Scientist: What is the target?

Colleague: A group 2 family glycosyltransferase from Ruminococcus, or possibly one domain of it.

Scientist: The binder is a nanobody, and we number both chains sequentially rather than by an antibody scheme.

Target: MAHAAGIVLYNPDINRLEENISAISPQVGELILVDNGSKNIDEINELRAKYQNITYIRNDDNLGIAKALAQIIDKADELGAEWVLTLDQDTVCKADIIERYDSFASRAKDNVAIITSKYEDRSVKVDFGLTKPYEKVDFCITSGAFNNVRCIKAVGGFDEKLFIDMVDYDICYALVRGGYKIIRLNYTGFLHEVGRSVTKRFFGKDIIIFNHSPLRKYYWVRNSIYLKRKYRLGIKADVRVIKRMVQTVLYENDKFHKLKSMFKGVLDGYRL

Starting nanobody: EVQLVESGGGLVQAGGSLRLSCVASGITDGYNSLAWYRQPPGNERDWVATILGPHTSYADSVKGRFTVSRDNAKNTLYLQMNSLEPEDTATYYCWDDDNQIWGQGTLVTVSS

A model of the two together, with the target as the first chain:
């Protein structure tokens, strides 16, 4: 039972990070911290010194979340872990999350690549609508995901070109296309922060608006187009980008700079 | 709770320089995308600059004159404004893409 966990760090709030580590460290054989160039390294070092099972990897700059997740997978493989739980720095797991995930993993077929669960979000209400003991899903976030190391590596791992946004979509597309399954347990396993958003009504439906600045919209669009090419997603990917452009025009400030950045994202996404 | 407070605004002669600060509290996402916007008198807020990790981006109107940076240890976002022109007169706001929150604003007045 030498399972591992990994946390991606960039300028963490030390109190939140301590809550995270104290919840997960007792449940795993090794906790991998990938520090993506944090400035508060002295505080991180003081905290990690309290634990006997931490492996610390420091990048000098922020290399993006996909690179850091790939480093977690590679280190877990080097340590001989069959499964690794990936966590955002402010995620707090239930005390039995590894026990619950491992119980399913020990019975799972060879093609189960990710085991995940329901979660509570600090900012928004999340309803999974899950009434069965578990379900197969085509998507999950990277936090709170129990990754089969061999399966992740078999599909090429996390794509380091992405830097930010769409990283969870990329690995999930790769796994499902590769014939692997992602399973969500009917168990609330962790507390998470998705990020804040504004909900707007559109033709009787609630939609979520991320009023992101032009550079953040650039990455989302660029990566969406890149994934369209990588997985041959067809016009669905184009419709998703066009919808985001329409939402920007209808609901957001500074439409010109945002649309210019999104258009540049389209062009660069075809070149990436 | 995340709060953003800007400072460093004031009156400056054309050609001068100012450095704005935005102090953030309660930031929990280490991959924060932070931005500066400005609102000229009688106009809407316009984007000025964004910083996301090592990456920065600027509006064409300020490229070469303005530099965005941050000190993560102090949770502070900076905007260095050089070669100021009267059209740079505005209330400057910081914005957190992840937490979807504005600061209170700081007024910059550039006189000719």
């Amino acid at each position: 039972m030498a399972h591992a966990a990994g946390i991606v760090l960039y300028n963490p709030d030390i109190n939140r990070l301590e809550e995270n580590i104290s919840a997960i460290s007792p449940q795993v054989g090794e906790l991998i911290l990938v520090d993506n160039g944090s400035k508060n390294i002295d505080e991180i070092n003081e905290l990690r010194a309290k634990y006997q099972n931490i492996t610390y990897i420091r990048n000098d700059d922020n290399l993006g979340i996909a690179k850091a997740l790939a480093q977690i997978i590679d280190k877990a493989d080097e340590l001989g872990a069959e499964w690794v739980l990936t966590l955002d720095q402010d995620t707090v797991c239930k005390a039995d999350i590894i026990e619950r995930y491992d119980s399913f993993a020990s019975r799972a077929k060879d093609n189960v690549a990710i085991i995940t669960s329901k979660y509570e979000d600090r900012s928004v209400k999340v309803d999974f609508g899950l009434t069965k003991p578990y379900e197969k899903v085509d998507f999950c976030i990277t936090s709170g995901a129990f990754n089969n190391v061999r399966c992740i590596k078999a599909v090429g791992g996390f794509d380091e070109k992405l830097f930010i946004d769409m990283v969870d979509y990329d690995i999930c597309y790769a796994l499902v296309r590769g014939g692997y399954k992602i399973i969500r347990l009917n168990y609330t396993g962790f507390l998470h922060e998705v990020g804040r958003s504004v909900t707007k009504r559109f033709f009787g439906k609630d939609i979520i608006i991320f009023n992101h600045s032009p550079l953040r919209k650039y990455y989302w669009v660029r990566n969406s187009i890149y994934l369209k090419r990588k997985y041959r997603l067809g016009i669905k990917a184009d419709v998703r980008v066009i919808k985001r452009m329409v939402q920007t025009v209808l609901y957001e400030n500074d439409k010109f700079h945002k649309l210019k950045s999104m258009f540049k994202g389209v062009l660069d996404g075809y070149r990436l | 709770e995340v709060q953003l407070v800007e400072s460093g605004g004031g009156l400056v002669q054309a050609g001068g320089s100012l450095r704005l600060s935005c102090v953030a509290s309660g930031i929990t996402d280490g991959y924060n995308s932070l931005a500066w916007y400005r609102q000229p008198p009688g106009n809407e807020r316009d984007w000025v600059a964004t910083i996301l990790g090592p990456h920065t981006s600027y509006a064409d109107s300020v490229k070469g004159r303005f530099t965005v940076s941050r000190d993560n240890a102090k949770n502070t976002l900076y905007l260095q404004m050089n070669s100021l022109e009267p059209e740079d007169t505005a209330t400057y706001y910081c914005w957190d893409d992840d937490n979807q929150i504005w600061g209170q604003g700081t007024l910059v007045t550039v006189s000719s």

Where does it sit?

Colleague: Across several loops and helices. CDR1 lies by target Y10 and N36, CDR2 by F163, I164, L215 and Y219, and CDR3 along F210 to R216. The framework reaches target D254 to K260. All structures and binding outcomes here are computed, with no experiment behind them.

Scientist: Does the binder variant N32R retain, exceed or fall short of the starting design's binding?

Colleague: It is predicted to exceed it, and becomes the running best. Neither asparagine nor arginine at this CDR1 position holds a steady contact, and binder Y37 and W47 lose contacts with target D254, so the contacts don't explain the gain.

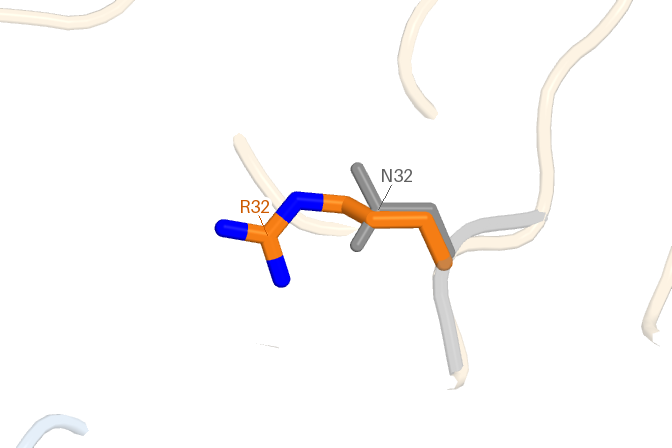
N32R, with the old side chain gray and the new orange; target residues, blue in these close-ups, are too distant to appear. Here and below, any dashes link polar atoms that lie close in one sampled model; the text goes by what most predictions agree on, which may be fewer bonds.

Scientist: Is L52I likely to gain or lose affinity?

Colleague: Likely to lose a great deal, with no reliable pose predicted. In CDR2, the leucine rests against target I164, L215 and Y219. Isoleucine is equally hydrophobic but branches nearer the backbone, which may fit poorly among its current neighbours.

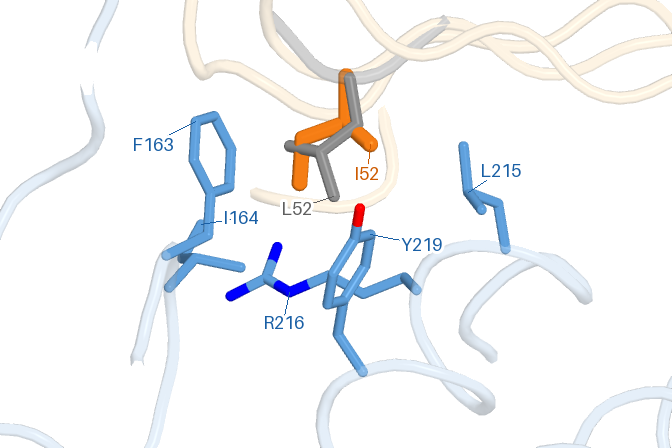
L52I overlaid near target I164, L215 and Y219.

Scientist: How does I27K affect complex formation?

Colleague: The prediction disfavours it. Neither residue engages the target steadily, and binder W47 even regains its backbone hydrogen bond to target D254. The cause is unclear, though isoleucine might help shape CDR1.

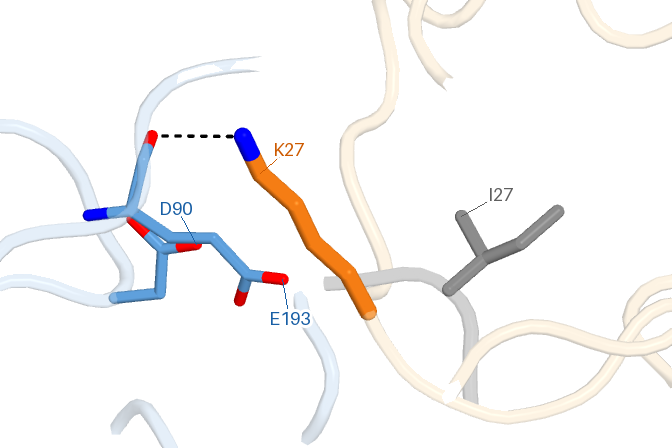
I27K overlaid near target D90 and E193.

Scientist: What does G53N do to affinity?

Colleague: It reduces it in the model. This CDR2 glycine only grazes target Y10 and N62, whereas asparagine hydrogen-bonds to both. But binder S33 loses target R216 and binder L52 loses target L215, so making room for a side chain may disturb the surrounding fit.

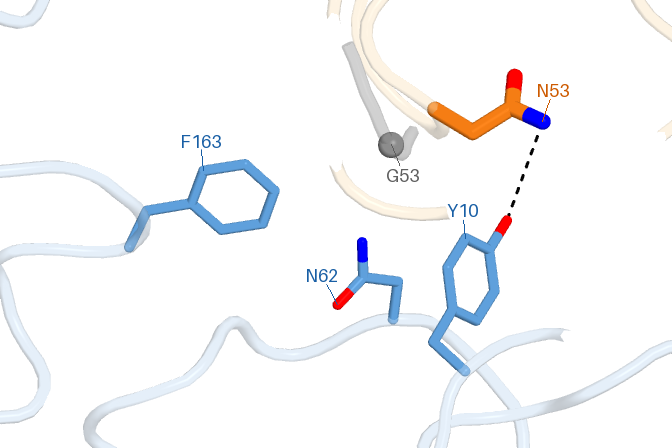
G53N beside target Y10, N62 and F163.

Scientist: Is binding better after H55K, or not?

Colleague: Predicted to be much better, and the substitution is kept. Lysine in CDR2 lies against target F163 and Y219 as histidine does, but without the hydrogen bond to Y219. Its flexible hydrocarbon stem may suit those rings. Meanwhile binder L52 trades target Y219 for R216, and binder E44 reaches target N253.

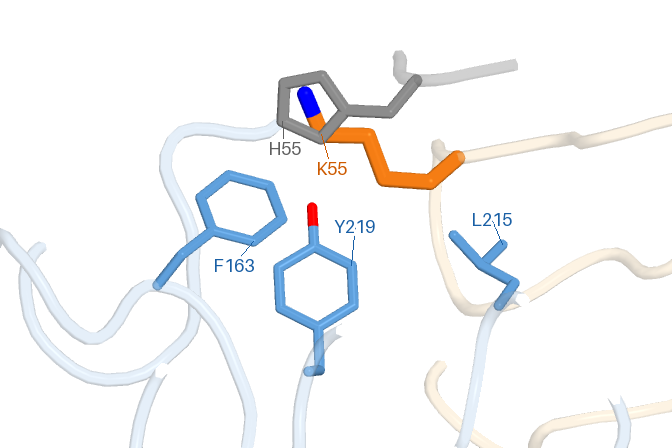
H55K beside target F163, L215 and Y219.

Scientist: How does D98L compare with the running best?

Colleague: It falls far short in the prediction, which finds no convincing pose. This CDR3 aspartate forms a salt bridge with target R216, and its backbone bonds to target S197. Leucine cannot pair with the arginine, a likely reason for the loss.

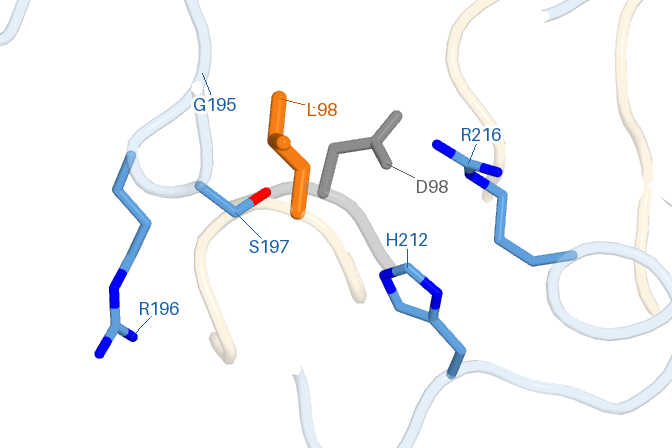
D98L overlaid near target S197 and R216.

Scientist: Would L52I/S57A gain or lose affinity?

Colleague: It is expected to gain, and both substitutions carry forward. Binder I52 keeps the leucine's contacts with target I164, L215 and R216, while A57 meets target L215 as serine does. Alanine may suit that nonpolar neighbour better. Isoleucine is now accommodated, alongside K55 and A57, but this variant cannot divide the credit.

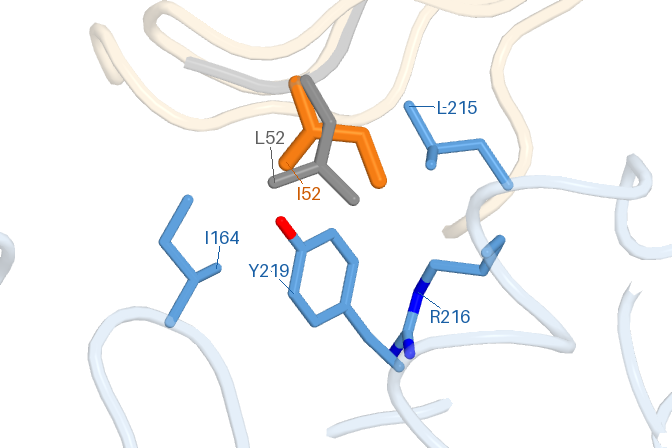
L52I beside target I164, L215, R216 and Y219.

Scientist: What is the outlook for the complex with K55I/A59H?

Colleague: Formation is predicted to be strongly disfavoured. In CDR2, I55 keeps target F163 and Y219 and adds L215, while H59 adds a hydrogen bond to target H257, which alanine simply rests against. Extra contacts don't ensure a better fit, and either substitution could be responsible.

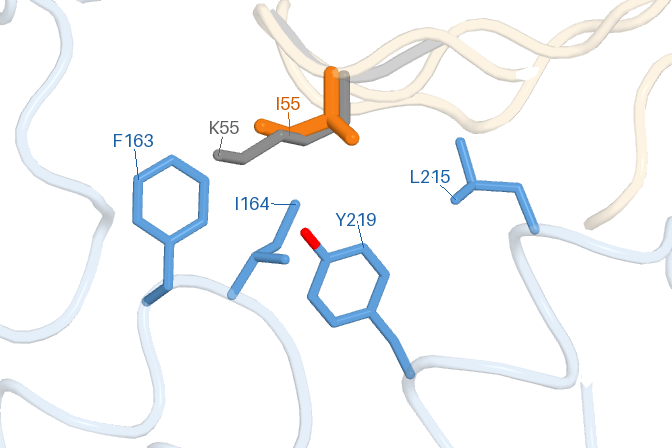
K55I beside target F163, L215 and Y219.

Scientist: What happens to affinity with T50L/D98N?

Colleague: Predicted affinity drops sharply, and no dependable pose emerges. Binder T50, in CDR2, hydrogen-bonds to target S213 and touches L215; leucine lacks the hydroxyl. Asparagine at 98 keeps aspartate's shape but not the charge that pairs with target R216. Either loss could be enough.

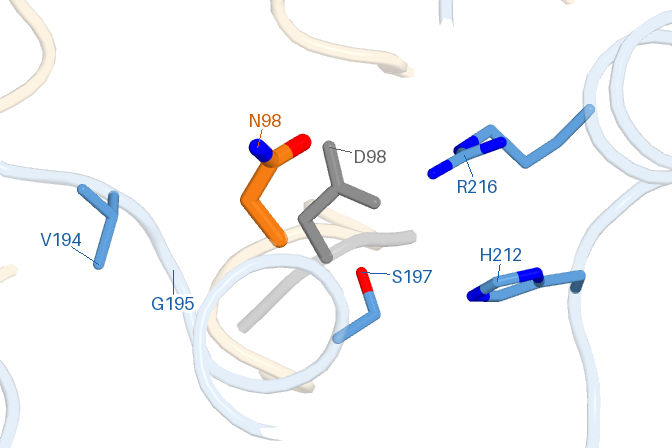
D98N overlaid near target S197, H212 and R216.

Scientist: Does S33Q/D97A bind better, or not?

Colleague: Not. It is modelled as far worse, without a credible pose. Binder D97, in CDR3, hydrogen-bonds to both the side chain and backbone of target S213, and alanine's side chain can do neither. In CDR1, S33 only brushes target S213 and R216, so glutamine might crowd them. The two effects can't be separated.

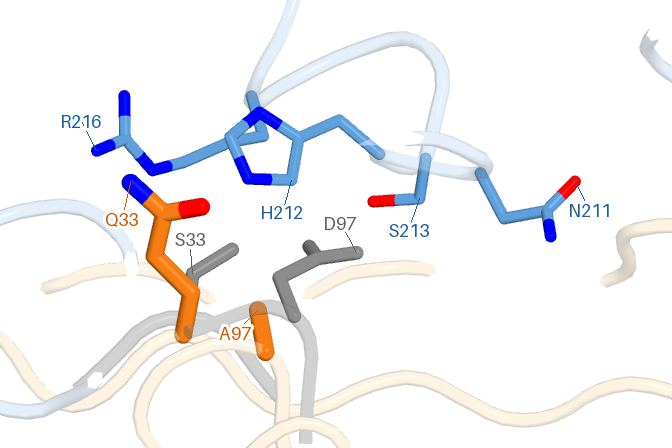
S33Q/D97A overlaid near target H212, S213 and R216.

Scientist: Where does G26R/K55D stand against the running best?

Colleague: Far short of its predicted binding. In CDR1, R26 gains a salt bridge to target E193 and a hydrogen bond to S123, but approaches the likewise positive target R16. Binder D55 hydrogen-bonds to target Y219 and touches L215, yet loses F163, while binder I52 loses target I164. Charge repulsion or poorer hydrophobic packing could each contribute.

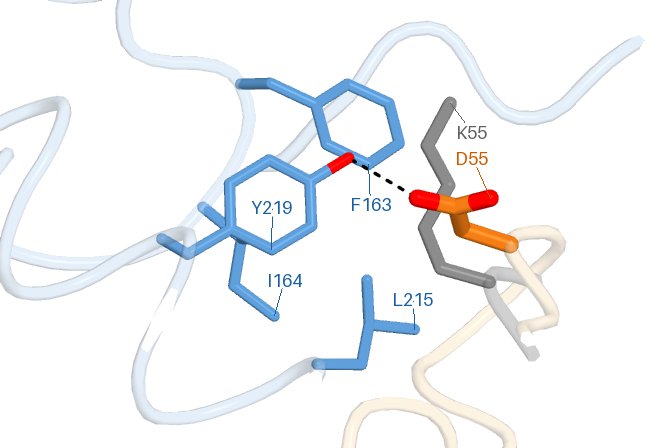
K55D beside target F163, I164, L215 and Y219.

Scientist: Should D97W gain or lose affinity?

Colleague: A large loss is expected, with no trustworthy pose. The aspartate nestles against target H212, S213 and R216. Tryptophan is probably too bulky there, and cannot accept the hydrogen bonds that a carboxylate does.

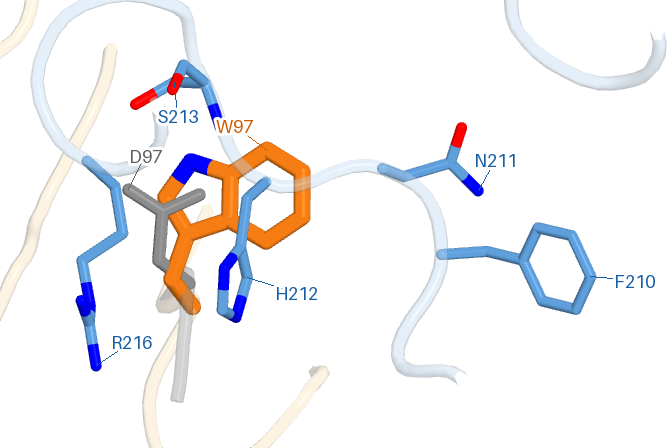
D97W overlaid near target H212, S213 and R216.

Scientist: What effect does T50V have on complex formation?

Colleague: The model strongly disfavours it. Valine has nearly threonine's shape and still touches target S213 and L215, but the hydrogen bond to S213 disappears. Binder Y37 also loses target S213, and binder D97 loses R216. Such a close swap suggests that the hydroxyl itself matters.

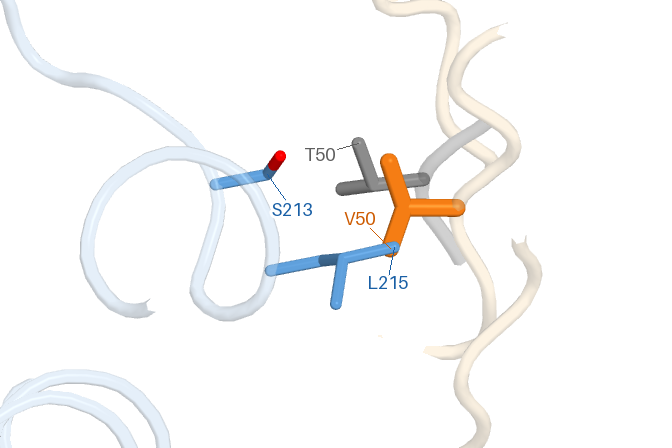
T50V beside target S213 and L215.

Scientist: And what does A57S do to affinity?

Colleague: It greatly reduces predicted affinity, although both residues touch target L215 and no other contact changes. A hydroxyl may be unwelcome against that leucine. This reversal isolates position 57: with I52 present, alanine matters a lot. It doesn't show whether isoleucine itself improves on leucine.

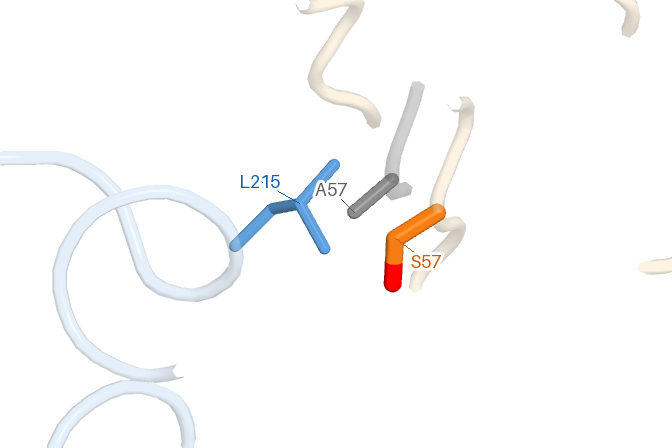
A57S beside target L215.

Scientist: Is T28N better for binding, or not?

Colleague: It's predicted to be worse. In CDR1, threonine sits against target D13, R16 and D90, hydrogen-bonding to D90 and, through its backbone, to Q89. Asparagine only skims Q89 and D90, so its longer amide apparently cannot reproduce that arrangement.

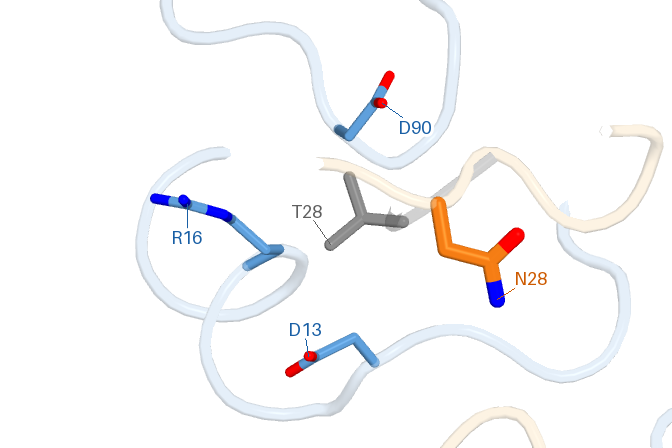
T28N beside target D13, R16 and D90.

Scientist: Does D29E/R32G exceed, retain or fall short of the running best's binding?

Colleague: It falls short in the model. Binder D29 has little contact, but the longer glutamate brings its negative charge close to target D90. Glycine at 32 removes an arginine that lies loosely near target E193. Both changes could worsen CDR1's electrostatic match, and neither is isolated.

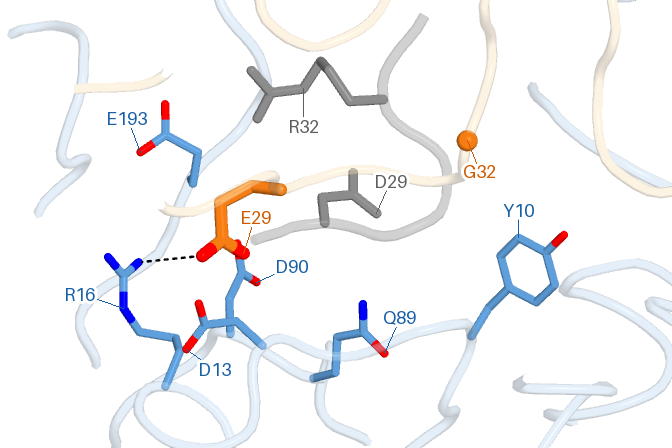
D29E/R32G near target Y10, D90 and E193.

Scientist: Is R32E likely to gain or lose affinity?

Colleague: Likely to lose it. Glutamate gains contact with target Y10 and a hydrogen bond to N62, but binder T28 loses its bonds to target Q89 and D90, and binder D29 approaches D90. Arginine may help indirectly, by positioning CDR1 or offsetting nearby negative charge.

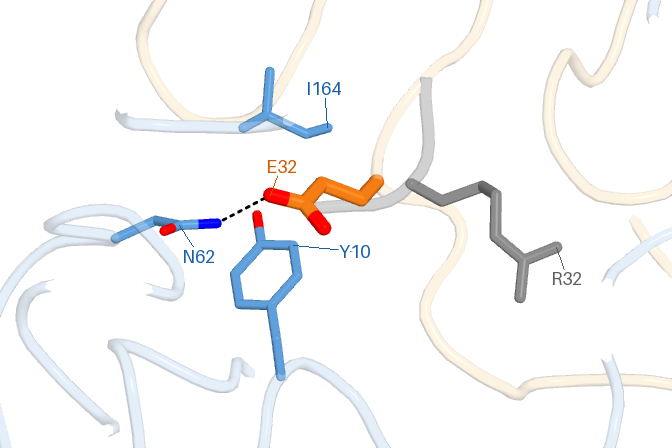
R32E overlaid near target Y10, N62 and I164.

Scientist: Which design comes out best overall?

Colleague: The one carrying N32R/L52I/H55K/S57A. It is predicted to bind far better than the start, with a confidently modelled interface.

Its sequence: EVQLVESGGGLVQAGGSLRLSCVASGITDGYRSLAWYRQPPGNERDWVATIIGPKTAYADSVKGRFTVSRDNAKNTLYLQMNSLEPEDTATYYCWDDDNQIWGQGTLVTVSS

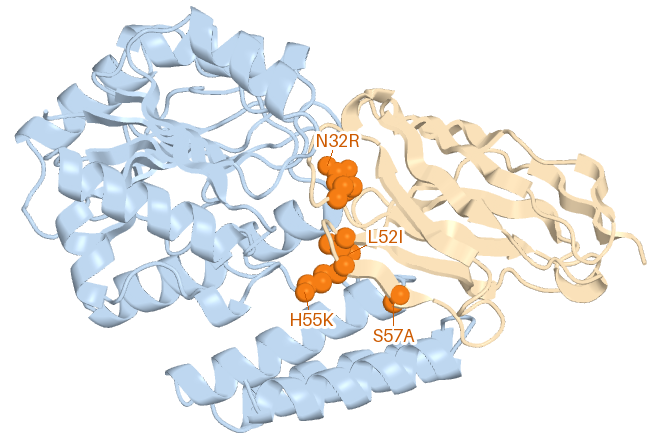
The final complex, with the target pale blue, the binder pale orange and the substituted side chains as orange spheres.

Scientist: So what does this target want from a binder?

Colleague: The predictions favour precise polar partners around target S213 and R216: a hydroxyl at binder 50, and aspartates at 97 and 98. Beside them, target F163, I164, L215 and Y219 suit close hydrophobic packing, supplied by binder I52 together with A57, and by the stem of K55. In CDR1, they favour threonine at 28 against target D90, and arginine at 32 despite its slight contact. Binder Y31 and W95 contact the target at both start and finish, but remain untested.

The predictions argue against removing those polar groups, adding bulk at binder 53 or 97, and placing lysine at 27, glutamate at 32 or serine at 57 alongside I52. They also caution against judging a substitution by its new contacts alone, since these can come at a neighbour's expense.